# Mutating a nanobody against an Enterococcus protein

The target is a pyridoxamine 5'-phosphate oxidase-like domain-containing protein from Enterococcus.

Target sequence: MTTVEAFKKIMDEQTEIALATSVEGVPNVRIVSFFYDELKKCLFFSTFRGNEKIIEFQKNSNVAFTTIPTENTNHVRVHYAQVKKSECTVYDVAEQWIKKIPSYEENIKQAGAMLELYEIHFTEAIVILGMSSRQTIQL

Starting nanobody, numbered sequentially rather than by an antibody scheme: QLQLVESGGGLVQAGGSLRLSCTASGSPYGMGWFRQGPGKEREFVAVISVADGSTYYVDSVKGRFTISRDNAKNTLYLQMNSLKSEDTAVYYCAAQTSVRRFFQYWGKGTRVTVSS

The two are predicted to dock like this:
């Protein structure tokens, strides 16, 4: 399995990232659910309108993240990424959300009107496979 | 497993006030109030973030309802002022304990009836 194939498998199978922000050198981090769009080459996540992280993004769009493995240590890290508010709503991408995370259908039904959709764009990722493999890919 | 117990519902005349409470058995990421009126689907009312206390309200209740939380008591409040007949509903406390599902745990609800 190539490093690119491992990247795609991790981004398809893992459902959460730890998303790091920084404002004036002060870091913050939280966990969000996500899906990765191979055609747009970006990661999508949603958050409630008015959430603290949105204010942080507006002040500094530079972010970093790691995916969160559940059964092994395989994960993707991205050091240099840009976050922006999507032109799409959660309703526009609901099919992709539900395909990856079936329970997200209920999230959209309950709270879709209160959610804003965000994109994370990056061109480089580090793929970590177990304890012995760490390789960088260009996207 | 998180448990949520609401209280404070009752009968009130239009223009009156009620305060709802919801006690949680743990420390969720976020808490909120939903309501379901007669013959209607359940709808969002208000949410408060546990982390920073930020709040968001549906437009129909802004300026009339105030959500708050006592972190030491794991208790969520909804102060409802200037009540209207349209506010008649069963009010549900809901909590988020995972980023995967926003409102996973629900109370049994407390009934609010606003008479004209």
């Amino acid at each position: 399995m190539t490093t690119v194939e491992a990247f795609k498998k991790i981004m398809d199978e893992q459902t959460e990232i730890a998303l790091a922000t920084s404002v004036e050198g002060v870091p913050n981090v939280r966990i969000v659910s996500f899906f990765y769009d191979e055609l747009k080459k970006c990661l999508f996540f949603s958050t409630f309108r008015g959430n603290e992280k949105i204010i942080e993004f507006q002040k500094n769009s530079n972010v970093a993240f790691t995916t969160i493995p559940t059964e092994n240590t395989n994960h993707v890290r991205v050091h240099y990424a840009q976050v922006k508010k999507s032109e799409c709503t959660v309703y526009d991408v609901a099919e992709q959300w539900i395909k990856k995370i079936p329970s997200y259908e209920e999230n959209i039904k309950q709270a879709g009107a209160m959610l804003e959709l965000y994109e994370i764009h990056f061109t480089e990722a580090i793929v970590i496979l177990g304890m012995s493999s760490r390789q960088t890919i260009q996207l | 497993q998180l448990q949520l117990v609401e209280s404070g519902g009752g009968l009130v005349q239009a223009g009156g006030s009620l305060r709802l409470s919801c006690t949680a058995s743990g420390s969720p990421y976020g808490m909120g109030w939903f309501r379901q009126g007669p013959g209607k689907e359940r709808e969002f009312v208000a949410v408060i973030s546990v982390a920073d206390g930020s709040t968001y309200y549906v437009d129909s209740v802004k300026g009339r309802f105030t959500i708050s939380r006592d972190n030491a008591k794991n208790t969520l409040y909804l102060q409802m002022n200037s009540l209207k007949s349209e506010d008649t509903a069963v009010y549900y406390c809901a909590a988020q304990t995972s980023v995967r599902r926003f409102f996973q745990y629900w109370g049994k609800g407390t009934r609010v009836t606003v008479s004209s």

All structures and binding effects here come from computation, not from measurement.

## A51D

Ala51 sits in the binder's CDR2 loop. The starting design has no reliable placement on the target, so its contacts are unknown. Would passing over A51D mean missing a better binder?

Yes, predicted binding improves, and this variant becomes the running best. Asp51 hydrogen-bonds to target Asn51 and forms a salt bridge with target Lys53. Its carboxylate probably supplies a polar anchor that alanine's methyl group cannot.

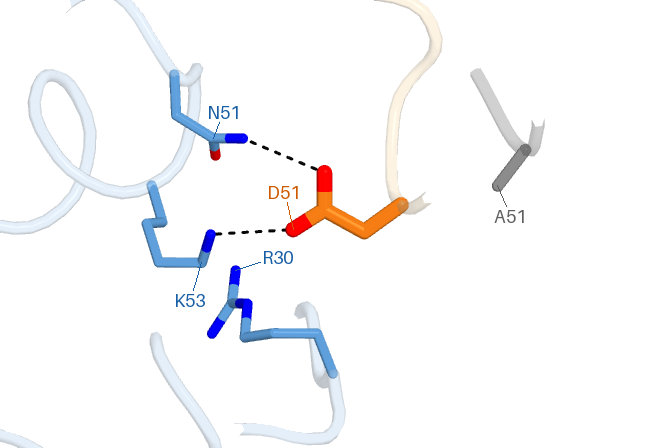
A51D near target Arg30, Asn51 and Lys53, with the old binder laid onto the new pose, the old side chain gray, the new one orange and target residues blue. The close-ups each come from a single predicted structure, whose polar contacts are dashed; the discussion ignores those that don't recur across predictions.

## R101F

Arg101, in the binder's CDR3 loop, only grazes Ser103 and Asn107 in a helical part of the target. How does R101F alter recognition?

Predicted recognition worsens, so Arg101 stays. Phe101 rests against target Phe48, Asn107 and Ala111, with a backbone hydrogen bond to Asn107. Elsewhere, binder Tyr56 changes partners and binder Ser49 loses its hydrogen bond to target Asn51. The ring may gain its contacts by shifting the whole interface unfavorably.

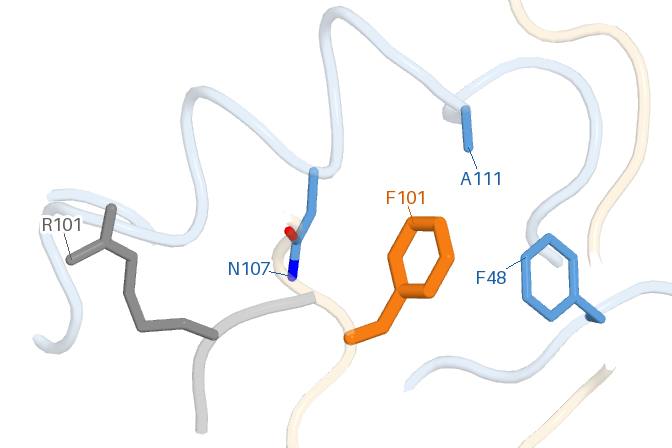
R101F near target Phe48, Asn107 and Ala111, with the old binder laid onto the new pose.

## R101Q

Glutamine replaces the same lightly engaged arginine with a neutral, polar side chain. Would you expect R101Q to loosen the binder's hold?

No, the modelled hold is about the same, and the running best is unchanged. Gln101 lies against target Ser103. The positive charge at this position seems to matter little.

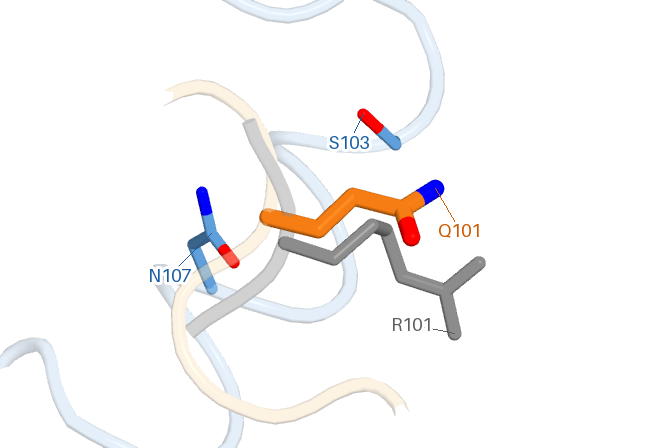
R101Q beside target Ser103 and Asn107.

## F103W

Binder Phe103, in CDR3, packs against target Phe48 and Gln110 and makes a backbone hydrogen bond to Gln110. Does the F103W variant bind less well than the running best?

Yes, it is predicted to bind less well and is set aside. It has no dependable pose from which to read contacts, though tryptophan may be too bulky for this spot.

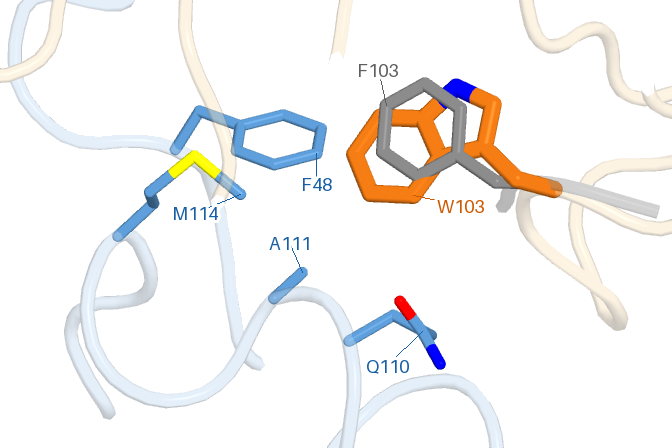
F103W with target Phe48, Gln110, Ala111 and Met114.

## D51P

Proline replaces the binder aspartate that engages target Asn51 and Lys53. If we dropped D51P, would we miss a better binder?

No, computed binding declines, and Asp51 stays. Pro51 makes no lasting target contact, and the neighboring binder residues Ser49 and Asp52 lose hydrogen bonds to the target. Removing the carboxylate while constraining the backbone probably unsettles this part of CDR2.

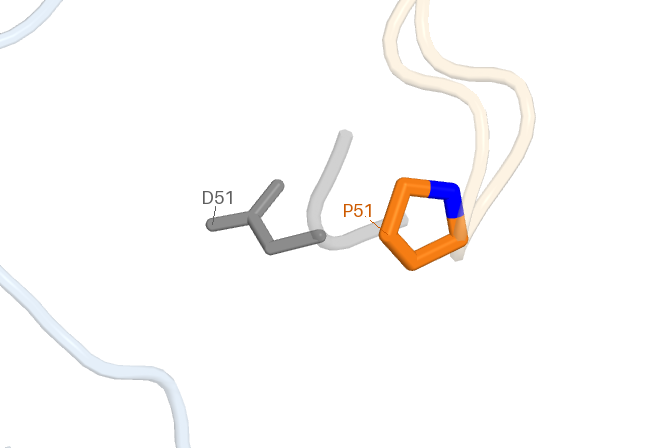
D51P, with the old binder laid onto the new pose and no target residue close enough to draw.

## V99R+F102Q

In CDR3, Val99 brushes target Glu16 and Ser33. Binder Phe102 lies against target Phe48, Asn107 and Leu115, with a backbone hydrogen bond to Asn107. Would you expect V99R+F102Q to loosen the hold?

Yes, the predicted hold is far weaker, and the pair is discarded. The binder can no longer be placed reliably. Either a long, charged residue at 99 or the loss of the ring at 102 could be responsible.

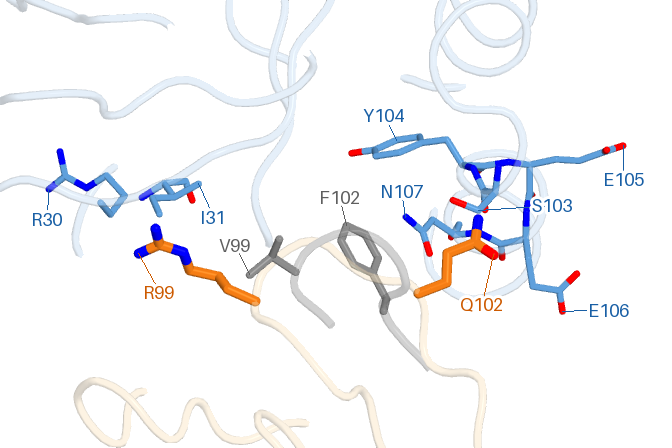
V99R+F102Q laid onto the earlier pose, near target Arg30, Ile31 and Ser103 through Asn107.

## F103T

Threonine puts a small, polar side chain where the binder's Phe103 ring meets target Phe48 and Gln110. Does F103T bind less well than the running best?

Yes, far less well in the prediction, so Phe103 stays. No convincing pose emerges. Threonine probably offers too little surface to replace the ring's packing.

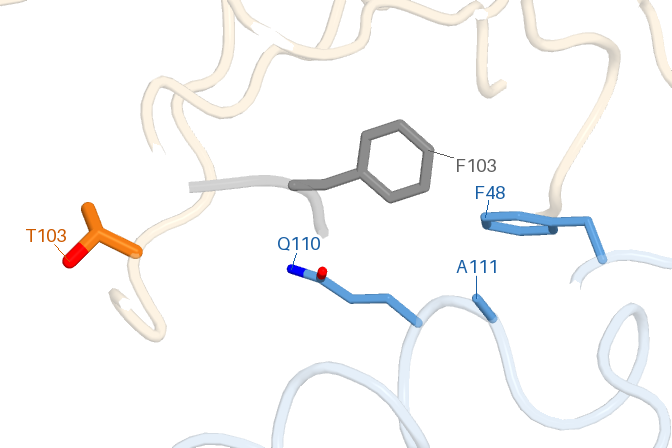
F103T laid onto the earlier pose, near target Phe48, Gln110 and Ala111.

## R100V+R101H

Binder Arg100 hydrogen-bonds to target Thr15, forms a salt bridge with Glu16, touches Ile101 and makes a backbone hydrogen bond to Asn107. Binder Arg101 skims target Ser103 and Asn107. Would leaving out R100V+R101H cost us a better binder?

Yes, predicted binding improves, and both mutations enter the running best. Val100 packs against target Glu16 and Ile101 and keeps the backbone bond, while His101 touches and hydrogen-bonds to target Ser103. Among other shifts, binder Asp52 and Tyr56 gain hydrogen bonds to target Asn51, and binder Phe103 leaves target Phe48. Shorter side chains may seat CDR3 well enough to outweigh the lost salt bridge, but neither mutation can be credited alone.

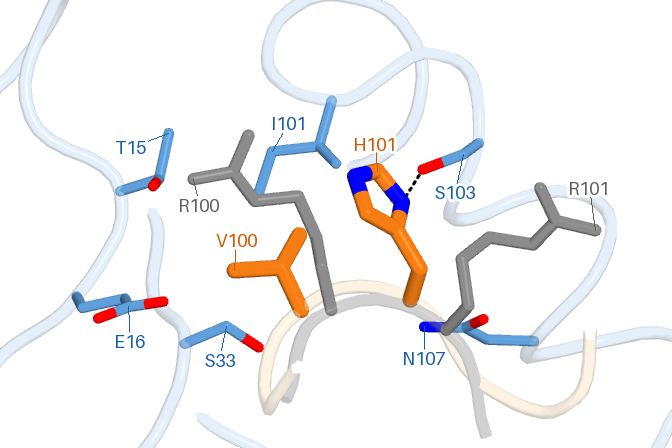
R100V+R101H among target Thr15, Glu16, Ile101, Ser103 and Asn107.

## G30R

Gly30, in the binder's CDR1 loop, has no consistent contact with the target. What does G30R do to recognition?

Modelled recognition improves, and Arg30 is carried forward. It reaches target Phe48, plausibly because arginine's long chain and flat tip suit an aromatic surface. Binder Tyr56 moves from Phe48 to target Met114, and binder Val99 gains packing against target Glu16. Binder Asp51 loses both its hydrogen bond and its salt bridge, so the design improves even as that early anchor lets go.

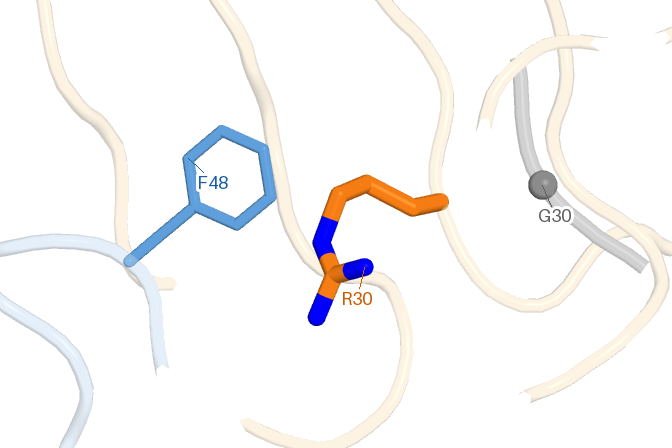
G30R beside target Phe48.

## V47Y

Binder Val47, at the edge of CDR2, also touches target Phe48. Should we expect V47Y to loosen the hold?

Yes, the computed hold loosens, and Val47 stays. Tyr47 still meets Phe48 and adds a hydrogen bond to the backbone of target Arg49. However, binder Phe34, Asp52 and Val100 each lose an interaction, suggesting that the larger side chain nudges other parts of the binder out of place.

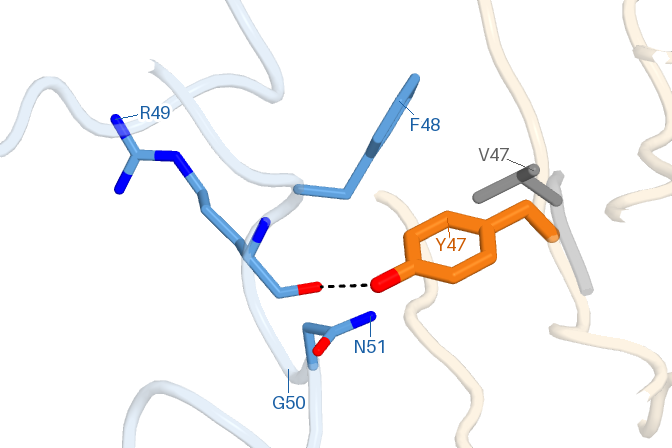
V47Y near target Phe48, Arg49, Gly50 and Asn51.

## F102D

Binder Phe102 now nestles among target Phe48, Asn107, Ala111 and Leu115, keeping its backbone bond to Asn107. Is the F102D variant a weaker binder than the running best?

Yes, it is predicted to be far weaker and is dropped. It finds no reliable pose. Aspartate probably loses the ring's packing while placing a charge in a largely nonpolar patch.

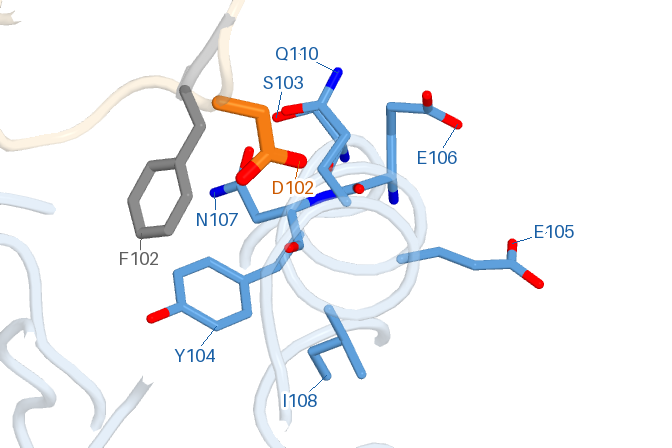
F102D laid onto the earlier pose, near target Ser103 through Ile108 and Gln110.

## S49E

Binder Ser49, in CDR2, now makes only glancing contact with target Asn51. Would dropping S49E from the panel mean missing a better binder?

Yes, computed binding improves, making this the running best. Glu49 itself only grazes target Phe48 and Asn51, so its own contacts do not explain the gain. The benefit may be indirect: the binder's framework residue Phe44 now packs against target Phe48 and Ala111, and binder Tyr56 returns to Phe48. Meanwhile binder Val47 leaves Phe48, and binder Asp52 loses its packing and hydrogen bond with target Glu52.

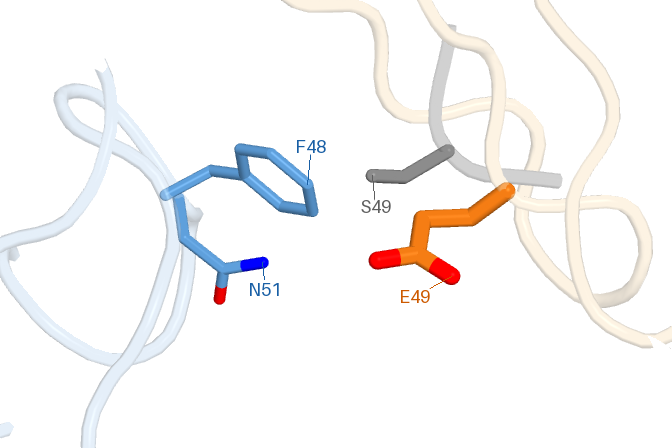
S49E beside target Phe48 and Asn51.

## V100R+F103S

Binder Val100 rests on target Glu16 and Ile101, and binder Phe103 on target Gln110. They make backbone hydrogen bonds to target Asn107 and Gln110, respectively. How does V100R+F103S change recognition?

Predicted recognition becomes far worse, and neither mutation is kept. The variant has no trustworthy pose. Earlier designs could be placed with Arg100, which makes the loss of Phe103 the likelier cause, although this pair does not isolate it.

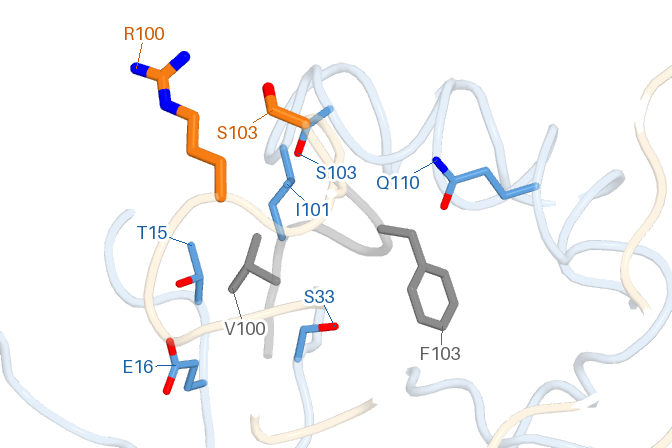
V100R+F103S laid onto the earlier pose, near target Thr15, Glu16, Ile101 and Gln110.

## E49M

Methionine puts a nonpolar chain where binder Glu49 lightly touches target Phe48 and Asn51. Would you expect E49M to weaken the binder's grip?

Yes, the modelled grip is far weaker, so Glu49 stays. Met49 and binder Val47 both settle against target Phe48, but binder Phe44 loses target Phe48 and Ala111, and binder Asp59 loses a salt bridge with target Arg49. The new packing seems to displace more valuable framework contacts.

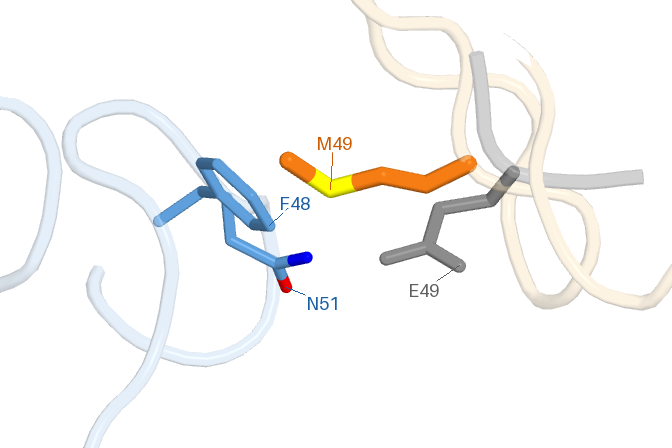
E49M beside target Phe48 and Asn51.

## F103N

Binder Phe103 holds target Gln110 through packing and a backbone hydrogen bond. Does F103N, with its small amide, bind less well than the running best?

Yes, predicted binding falls sharply, and the mutation is rejected. No dependable pose remains. An amide could in principle hydrogen-bond with glutamine, but this position appears to need the phenyl ring's size and shape.

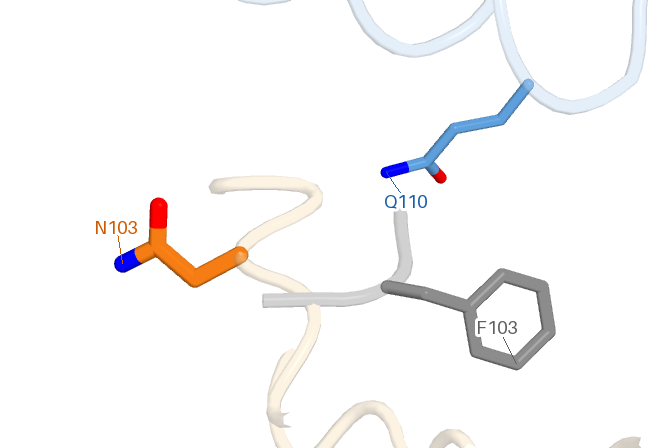
F103N laid onto the earlier pose, beside target Gln110.

## V99P

Binder Val99 now sits against the target's strand residues Glu16, Ile31, Val32 and Ser33. Would we miss a better binder by skipping V99P?

No, computed binding is far worse, and Val99 stays. Pro99 keeps all those partners except Glu16 and adds a backbone hydrogen bond to Ser33. Binder Tyr29 and Glu49 also gain hydrogen bonds. Yet binder Tyr56 loses target Asn51, and the salt bridge from binder Asp59 breaks. Proline's rigidity may tilt the binder away from that target loop.

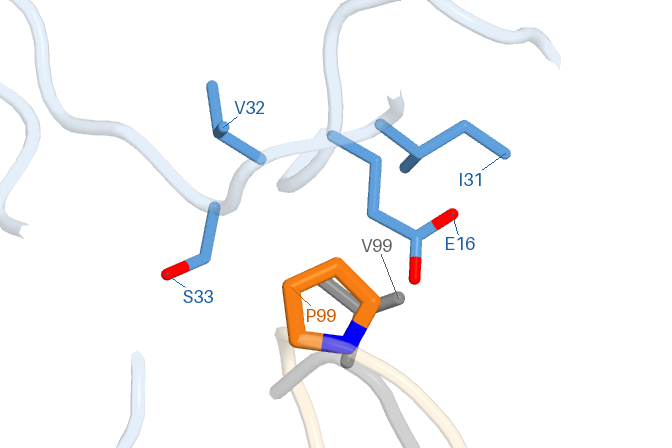
V99P against target Glu16, Ile31, Val32 and Ser33.

## V99G

Glycine removes the binder side chain that covers this same strand patch. How does V99G affect recognition?

Modelled recognition worsens greatly, so valine again stays. The binder cannot be placed with confidence, probably because glycine both gives up the packing and makes CDR3 more flexible.

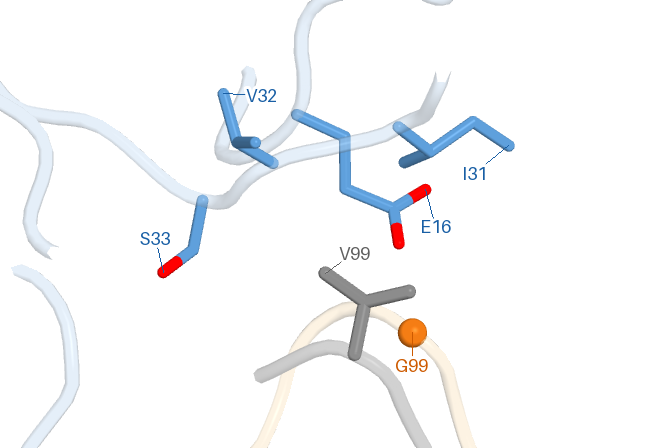
V99G with target Glu16, Ile31, Val32 and Ser33.

## H101N+F102N

Binder His101 touches and hydrogen-bonds to target Ser103. Binder Phe102 contacts target Asn107, Ala111 and Leu115, with a backbone bond to Asn107. How does H101N+F102N alter the way the binder recognizes the target?

Predicted recognition is far worse, and the running best stands. Asn101 scarcely reaches target Ser103, while Asn102 lies against target Glu106 and Asn107, away from the nonpolar residues. Binder Val100's backbone bond switches from target Asn107 to Ser103, and binder Phe44 loses target Ala111. CDR3 may have slipped along the helix, though the two mutations' effects cannot be separated.

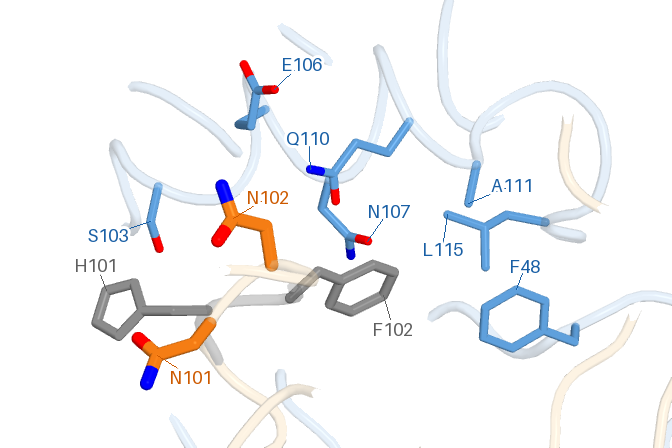
H101N+F102N near target Ser103, Glu106, Asn107, Ala111 and Leu115.

## G30R+S49E+A51D+R100V+R101H

The overall best design carries these five mutations. It is predicted to bind far better than the start, with moderate confidence in its modelled interface.

Final sequence: QLQLVESGGGLVQAGGSLRLSCTASGSPYRMGWFRQGPGKEREFVAVIEVDDGSTYYVDSVKGRFTISRDNAKNTLYLQMNSLKSEDTAVYYCAAQTSVVHFFQYWGKGTRVTVSS

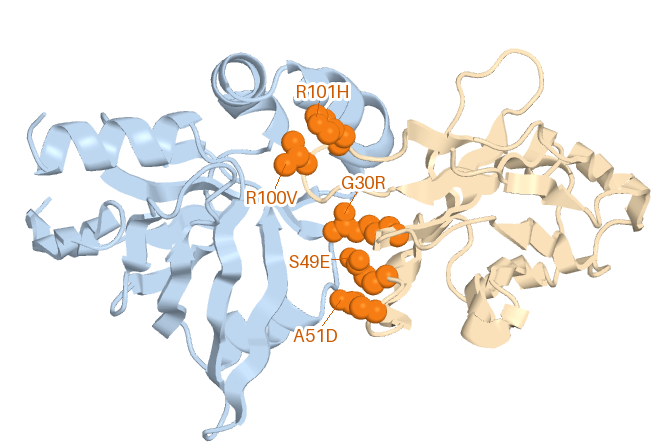
The whole final complex, with the target pale blue, the binder pale orange and side chains that differ from the start as orange spheres.

So what does this target want from a binder? The predictions favor a CDR3 that spans the target's strand patch and helical face, with backbone hydrogen bonds to target Asn107 and Gln110. That calls for compact, nonpolar valine at binder position 99, valine and histidine as a pair at 100 and 101, and phenylalanine at both 102 and 103.

Around target Phe48, they favor packing from binder Arg30, Phe44 and Tyr56. The neighboring target loop takes polar partners, with Asn51 bonded to binder Tyr56 and Arg49 paired with binder Asp59. Acidic residues are preferred at binder positions 49 and 51, although neither makes a firm contact in the final model.

The predictions disfavor small polar or charged replacements for binder Phe102 and Phe103, tryptophan at 103, glycine or proline at 99, and proline at 51. They also disfavor tyrosine at 47, methionine at 49 and phenylalanine at 101, each of which gains a local contact while contacts elsewhere are lost.